# Substitutions in a minibinder against the ribonuclease P protein

The starting design is a helical minibinder of 77 residues, modelled with its first helix lying across the target and its second helix adding a smaller contact. The target is the protein component of ribonuclease P from Pseudomonadota.

Target sequence: MTGDRSGDSSPSSAPSFPRDRRIVKTDEFSSVFRLRPVCRTAHFVLYMRISPLPDAKARLGVVAAKRLAPRAVTRNTIKRVTRDLFRLMSLPSIDCIVRLSKPVNTKAGPATTARLKRELRSELKQLFASQSVVVSA

Starting sequence: EEEEQEEEDRDSLLNLFFEASEWMAENGYPASVQDRMMKLMTSLYDDFRKKAKKGEMTIDEFMRFLSREIRKFLRAN

A model of the two together, with the target as the first chain:
Amino acid sequence: MTGDRSGDSSPSSAPSFPRDRRIVKTDEFSSVFRLRPVCRTAHFVLYMRISPLPDAKARLGVVAAKRLAPRAVTRNTIKRVTRDLFRLMSLPSIDCIVRLSKPVNTKAGPATTARLKRELRSELKQLFASQSVVVSA
Amino acid sequence: EEEEQEEEDRDSLLNLFFEASEWMAENGYPASVQDRMMKLMTSLYDDFRKKAKKGEMTIDEFMRFLSREIRKFLRAN
Repeated sequence: MTGDRSGDSSPSSAPSFPRDRRIVKTDEFSSVFRLRPVCRTAHFVLYMRISPLPDAKARLGVVAAKRLAPRAVTRNTIKRVTRDLFRLMSLPSIDCIVRLSKPVNTKAGPATTARLKRELRSELKQLFASQSVVVSA
Repeated sequence: EEEEQEEEDRDSLLNLFFEASEWMAENGYPASVQDRMMKLMTSLYDDFRKKAKKGEMTIDEFMRFLSREIRKFLRAN
């Protein structure tokens, strides 16, 4: 019987979010000032602009300052969840930034961490929903 | 590890910049004042990049300097 191991057929799925999809390595700090806030949620602000490069893929930057999320695991969770959601979206050619704007995860613990991840997913879905089509799970 | 530290520094700097912009909008500063703040911060950052390339200024020094300049600007406007 030919197996149906098709579930693991994705080619080279190393980093799920390649550098050309990020607003990274830009030495032009001023380029971020052209993005305008378009949506706010309890802990995040979404900034956007039309990409100056026609037909370019949408790009994402995530800003999670240590002052607002002191623990690295929290900052990394925010970035991973945001990038995962962004990958699933069908977006026009835009540049966007998601910025953490309020303190999160003021207490540590496994149950708190799991709840934080669920809350982040819900809130970040809400943040993006105002601007594009979200791919259904 | 080193890439994670650079990302941390970048995020702190960008957050300070966005917070200043948000504060001005919340406090009713005219768009012309906000535009002047953005131009000031851009100019200071460009100067910082040149100094950092020569090893003459660290990100921590720049963050403190930028915070002072932002407060001065807001006081004057």

The binder's Leu13, Leu14, Phe17 and Phe18 cover a hydrophobic target surface that includes Phe29, Val32, Phe33 and Val63. Around them, acidic binder residues pair with the target's lysines and arginines.

All structures and outcomes here come from computational predictions of the interface, rather than from measurement. Each candidate is compared with the parent sequence, meaning the best design so far.

## Asn15 to Ser and Glu19 to Lys

With these substitutions, the binder is predicted to bind less avidly than the parent sequence. Asn15 rests against target Ala65 and hydrogen-bonds to target Arg99, whereas the shorter serine scarcely reaches either. Lys19 replaces a salt bridge to target Arg67 with a meeting of like charges. Either change could be responsible.

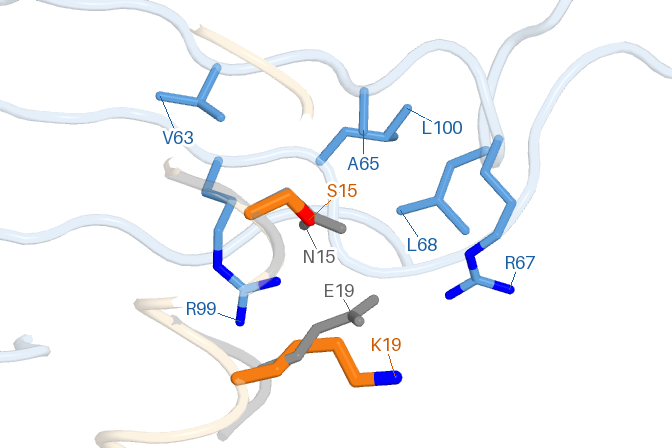
Asn15 to Ser and Glu19 to Lys near target Ala65, Arg67 and Arg99, with old side chains gray, new ones orange and target residues blue. Here and below, any dashes link polar atoms that lie close in one sampled model; some don't hold up in repeat predictions, and the text doesn't count them.

## Val33 to Leu and Thr42 to Val

This candidate forms a modelled interaction that roughly matches the parent's. Binder position 33 makes no lasting contact with either side chain. Val42, similar in size to threonine, settles against target Ser30 without evident benefit.

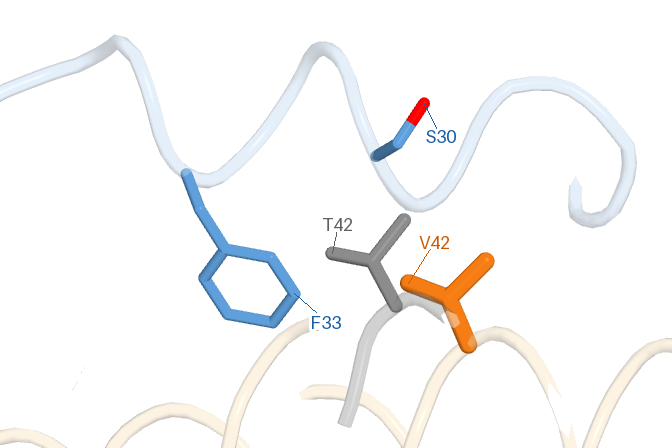
Thr42 to Val beside target Ser30 and Phe33.

## Phe18 to Gln and Glu22 to Ile

With this pair included, the binder is expected to underperform the parent. Phe18 lies against target Val32, Tyr47, Ile97 and Arg99. Glutamine hydrogen-bonds to the tyrosine but gives up the valine and isoleucine, while Ile22 forfeits salt bridges to target Arg40 and Arg99. Lost packing and lost charge pairing may both contribute.

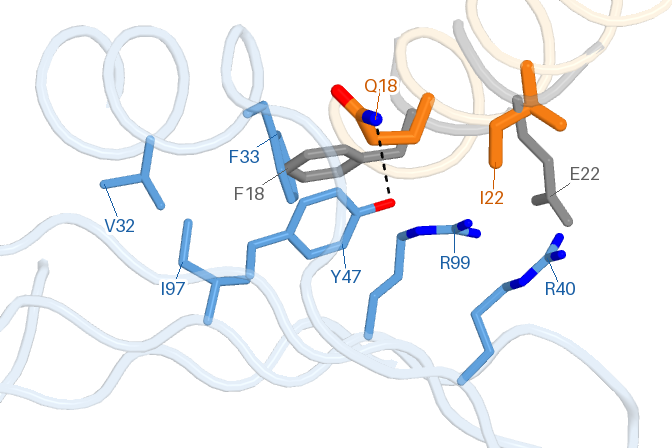
Phe18 to Gln and Glu22 to Ile among target Val32, Arg40, Tyr47, Ile97 and Arg99.

## Glu8 to Trp and Ser12 to Ile

This binder is predicted to bind far less avidly than the parent. In the parent, Glu8 pairs with target Arg75 and Ser12 grazes target Ala65 and Lys66. Bulky hydrophobic groups may suit this charged region poorly, but the candidate has no reliable docked structure to confirm that.

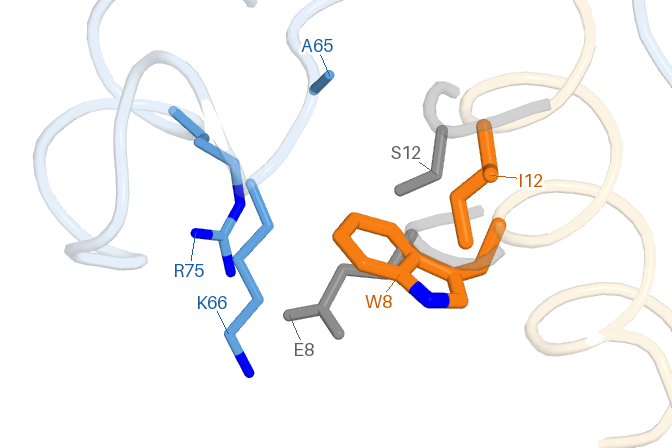
Glu8 to Trp and Ser12 to Ile, laid onto the parent's pose near target Ala65, Lys66 and Arg75.

## Asn15 to Asp and Asp46 to Arg

Carrying these substitutions, the binder has a computed interaction about as strong as the parent's. Asp15 stays against target Ala65 and turns the hydrogen bond with target Arg99 into a salt bridge, apparently filling the same role. Position 46 has no stable contact before or after.

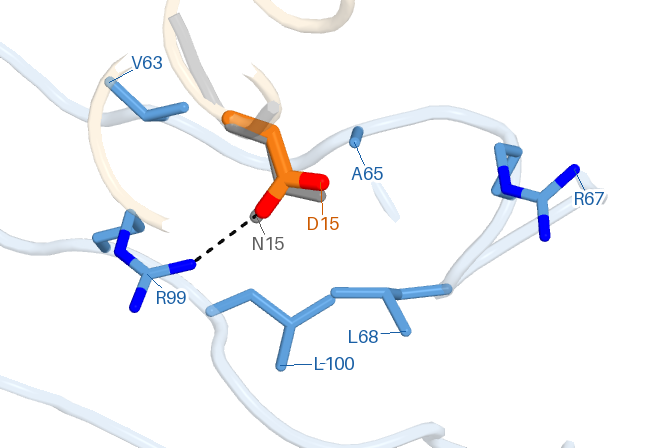
Asn15 to Asp near target Ala65 and Arg99.

## Leu13 to Phe and Asp46 to Lys

With this pair, the binder is predicted to outbind the parent by a wide margin. Leu13 touches target Phe29, whereas the larger Phe13 meets target Thr26, and binder Arg10 now lies against Phe29. Lys46 makes no steady contact here, and some packing by binder Leu14 and Phe17 disappears, so the contacts do not readily explain the size of the gain. Both substitutions are carried forward.

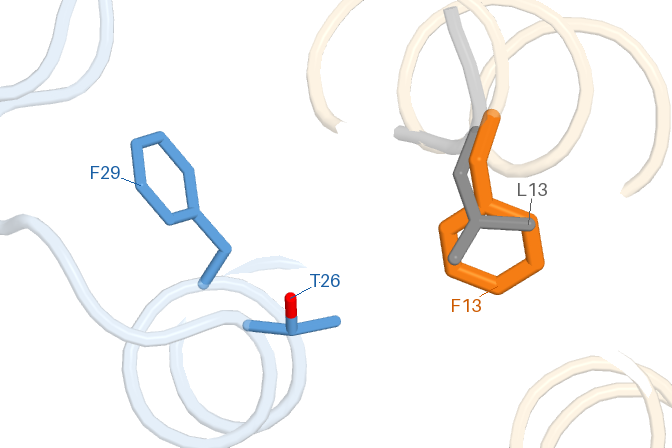
Leu13 to Phe beside target Thr26 and Phe29.

## Asp11 to Glu and Ser12 to Glu

This candidate is expected to bind less avidly than its new parent. Glu11 keeps the bonds to target Lys79 and the Ala64 backbone but no longer packs against that alanine. Glu12 gains hydrogen bonds to the backbone of target Lys66 and Arg67, while binder Glu8 loses its salt bridge to Lys66. The longer side chains may disturb a closely fitted network.

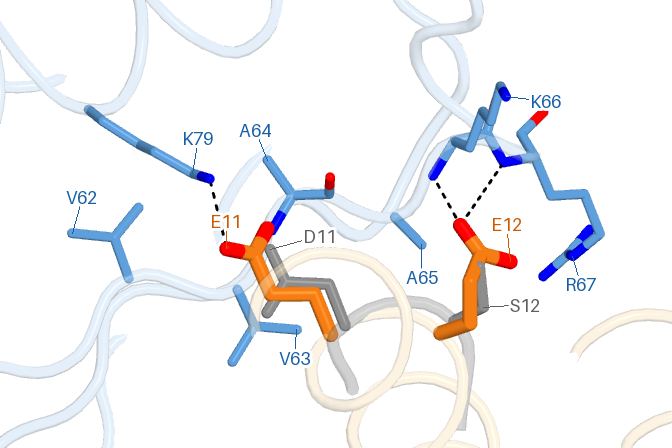
Asp11 to Glu and Ser12 to Glu near target Ala64, Lys66, Arg67 and Lys79.

## Ala20 to Thr and Met38 to Gly

The binder carrying these substitutions forms a stronger predicted interaction than the parent. Neither old residue holds a steady contact in the parent, and the new ones only brush target Phe33. However, binder Ser21 and Met24 now close against that ring, and binder Phe17 regains target Phe29. Removing the methionine plausibly makes room, though Thr20 may contribute. Both substitutions join the parent sequence.

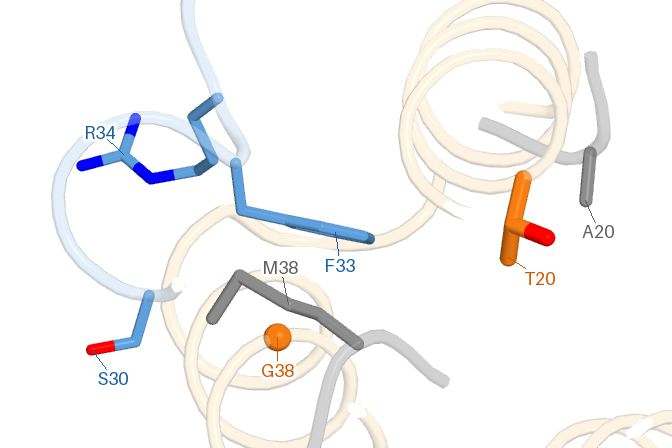
Met38 to Gly and Ala20 to Thr near target Ser30, Phe33 and Arg34.

## Ser21 to Gly and Lys39 to Asp

With these included, predicted binding tracks the parent closely. Gly21 exchanges serine's contacts with target Phe33 for a backbone hydrogen bond to target Arg36. Asp39 hydrogen-bonds to target Ser30, which lysine only skims. Gains and losses appear to balance.

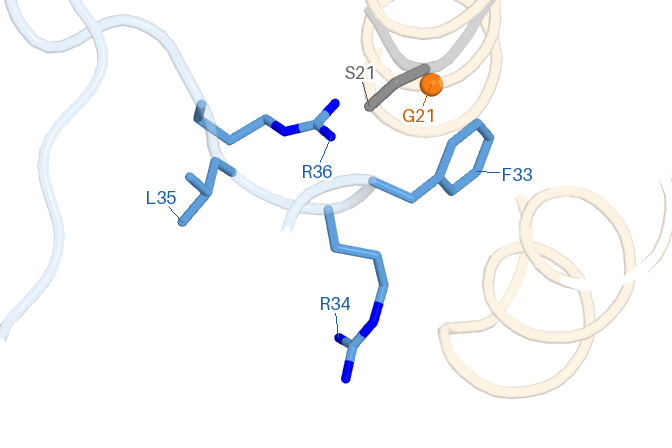
Ser21 to Gly near target Phe33 and Arg36.

## Phe13 to Ile and Gly38 to Gln

This binder is computed to bind far less avidly than the parent. Phe13 by now rests on target Phe29, as does its replacement. Gln38 presses against target Phe33, while binder Met24 loses that ring and binder Ser21 loses its hydrogen bond there. Crowding at position 38 is plausible, although the smaller Ile13 may also cost something.

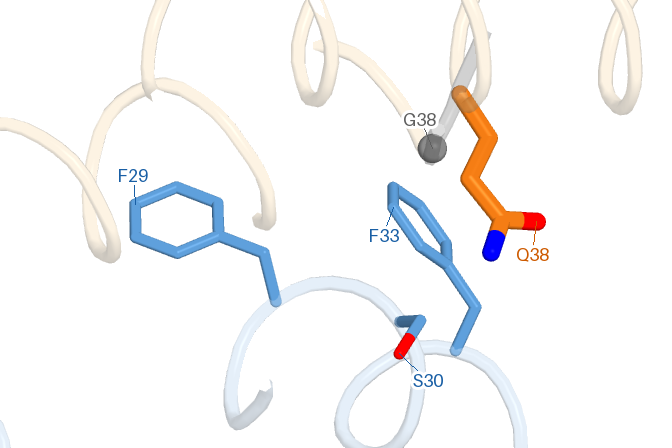
Gly38 to Gln beside target Phe29, Ser30 and Phe33.

## Arg10 to Lys and Ile59 to Leu

This candidate's modelled interaction is comparable to the parent's. Lys10 stays against target Phe29, shedding both a hydrogen bond to the target's Val62 backbone and a close approach to its positively charged Lys79. These effects may cancel. Position 59, in the binder's third helix, has no stable target contact.

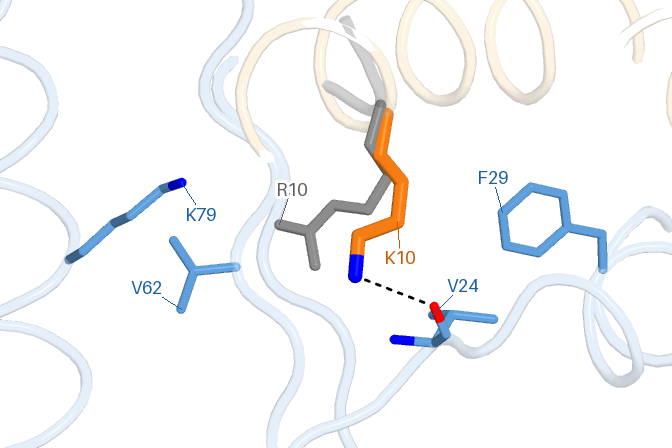
Arg10 to Lys near target Phe29, Val62 and Lys79.

## Glu7 to Tyr and Gly38 to Leu

With this pair, the binder is expected to fall short of the parent. Tyr7 gives up the salt bridge to target Lys79. Leu38, like glutamine, meets target Phe33, and binder Ser21 again loses its hydrogen bond. The recurrence suggests that bulk at position 38 is unfavorable.

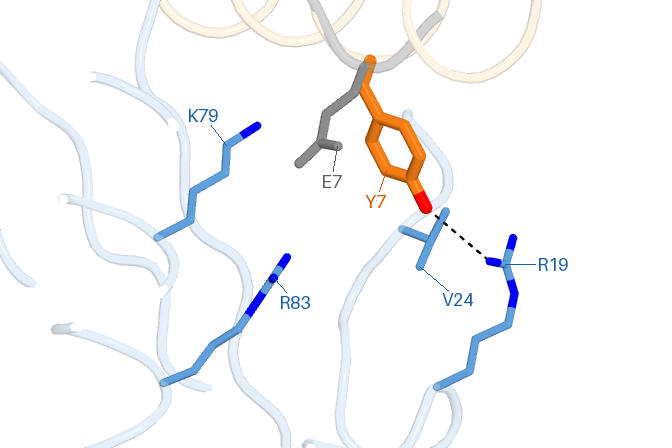
Glu7 to Tyr among target Arg19, Val24, Lys79 and Arg83.

## Glu7 to Gln and Gln34 to Met

This binder is predicted to bind about as avidly as the parent. Met34 preserves glutamine's packing against target Phe33 and Arg34. Gln7 loses the salt bridge to target Lys79, which suggests that this loss alone does not explain the preceding result.

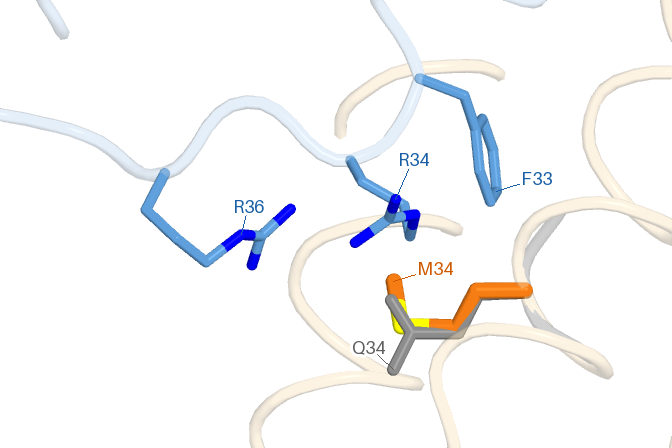
Gln34 to Met beside target Phe33, Arg34 and Arg36.

## Phe18 to Gln and Gln34 to Trp

Carrying these substitutions, the binder forms a weaker computed interaction than the parent. Gln18 again abandons target Val32 and Ile97, and Trp34 loses hold of target Phe33 and Arg34. The binder shifts, and its Phe17 leaves target Phe29 and Phe33. Both Gln18 candidates show that last loss, hinting that Phe18 helps seat its neighbor.

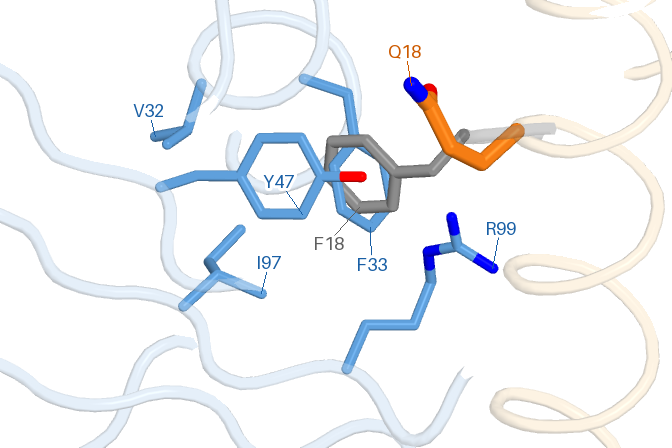
Phe18 to Gln among target Val32, Phe33, Tyr47, Ile97 and Arg99.

## Arg10 to Gln and Lys46 to Tyr

With these in place, expected binding stays close to the parent's. Gln10 remains on target Phe29, with its hydrogen bond going to the backbone of target Val24 instead of Val62. Lys46 pairs with target Asp27 in the current parent; tyrosine instead hydrogen-bonds to the target's Thr26 backbone. Both positions seem to accept alternative polar contacts.

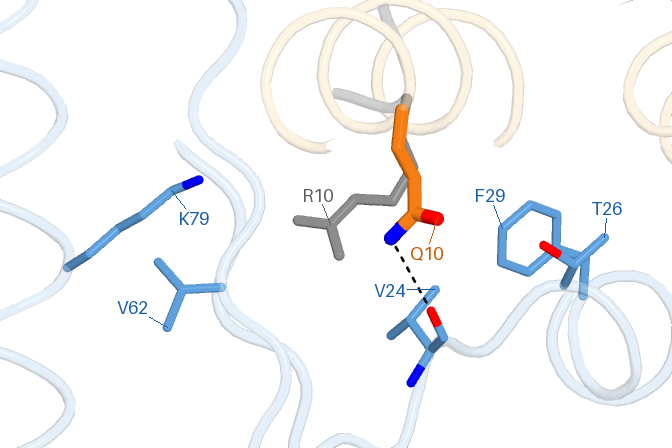
Arg10 to Gln near target Val24, Phe29 and Val62.

## Glu8 to Asp and Ser21 to Gly

This candidate is modelled to bind about as avidly as the parent. The shorter Asp8 retains the salt bridge to target Arg75, though not to Lys66. Gly21 largely releases target Phe33, but binder Thr20 now rests against it, perhaps compensating.

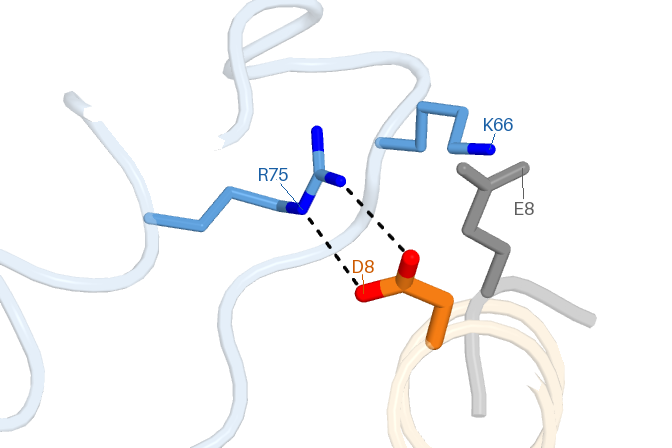
Glu8 to Asp near target Lys66 and Arg75.

## Glu19 to Lys and Gly38 to Ala

With this pair, the predicted interaction roughly equals the parent's. Ala38 fits against target Ser30 and Phe33, apparently without crowding. Lys19 again puts a like charge beside target Arg67. Its tolerance here suggests that Ser15 was the greater liability in the first candidate, although the parents differ.

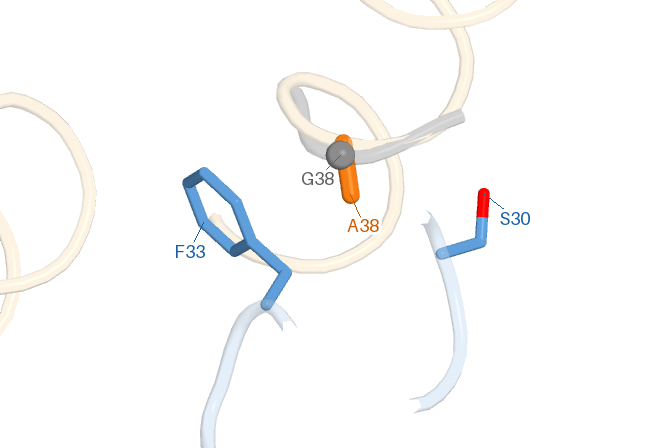
Gly38 to Ala beside target Ser30 and Phe33.

## The resulting design and the target's preferences

The best design carries Leu13 to Phe, Ala20 to Thr, Met38 to Gly and Asp46 to Lys. It is predicted to bind far better than the starting design, through a confidently modelled interface.

Final sequence: EEEEQEEEDRDSFLNLFFETSEWMAENGYPASVQDRMGKLMTSLYKDFRKKAKKGEMTIDEFMRFLSREIRKFLRAN

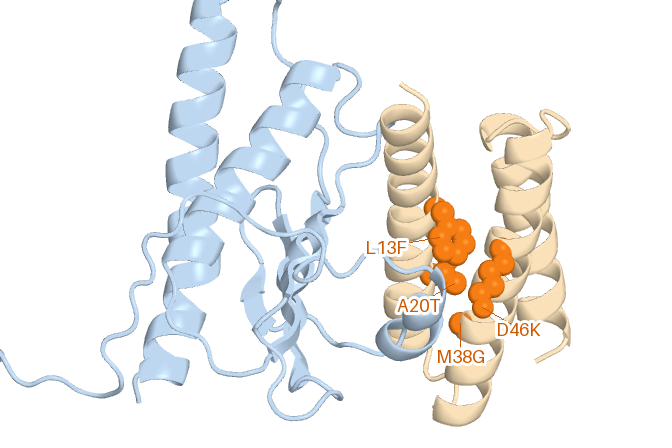
The final complex, with the target pale blue, the binder pale orange and side chains that differ from the start as orange spheres.

The predictions favor a hydrophobic face on the binder's first helix: Phe13, Leu14 and Phe17 around target Phe29, and Phe18 against target Val32, Tyr47 and Ile97. They also favor glycine or alanine at binder position 38, which seems to let the surrounding residues close around target Phe33.

Along the target's basic surface, the favored binder has an acid at position 8, aspartate at 11, a small serine at 12, asparagine or aspartate at 15, and glutamate at 22. Binder positions 7, 10, 19, 21 and 46 tolerate some variation, and position 34 accepts glutamine or methionine.

The predictions argue against glutamine at binder position 18, long side chains at 38, bulky hydrophobic residues at 8 and 12 together, and paired glutamates at 11 and 12. Because every candidate changes two residues, each preference at a single position remains an inference.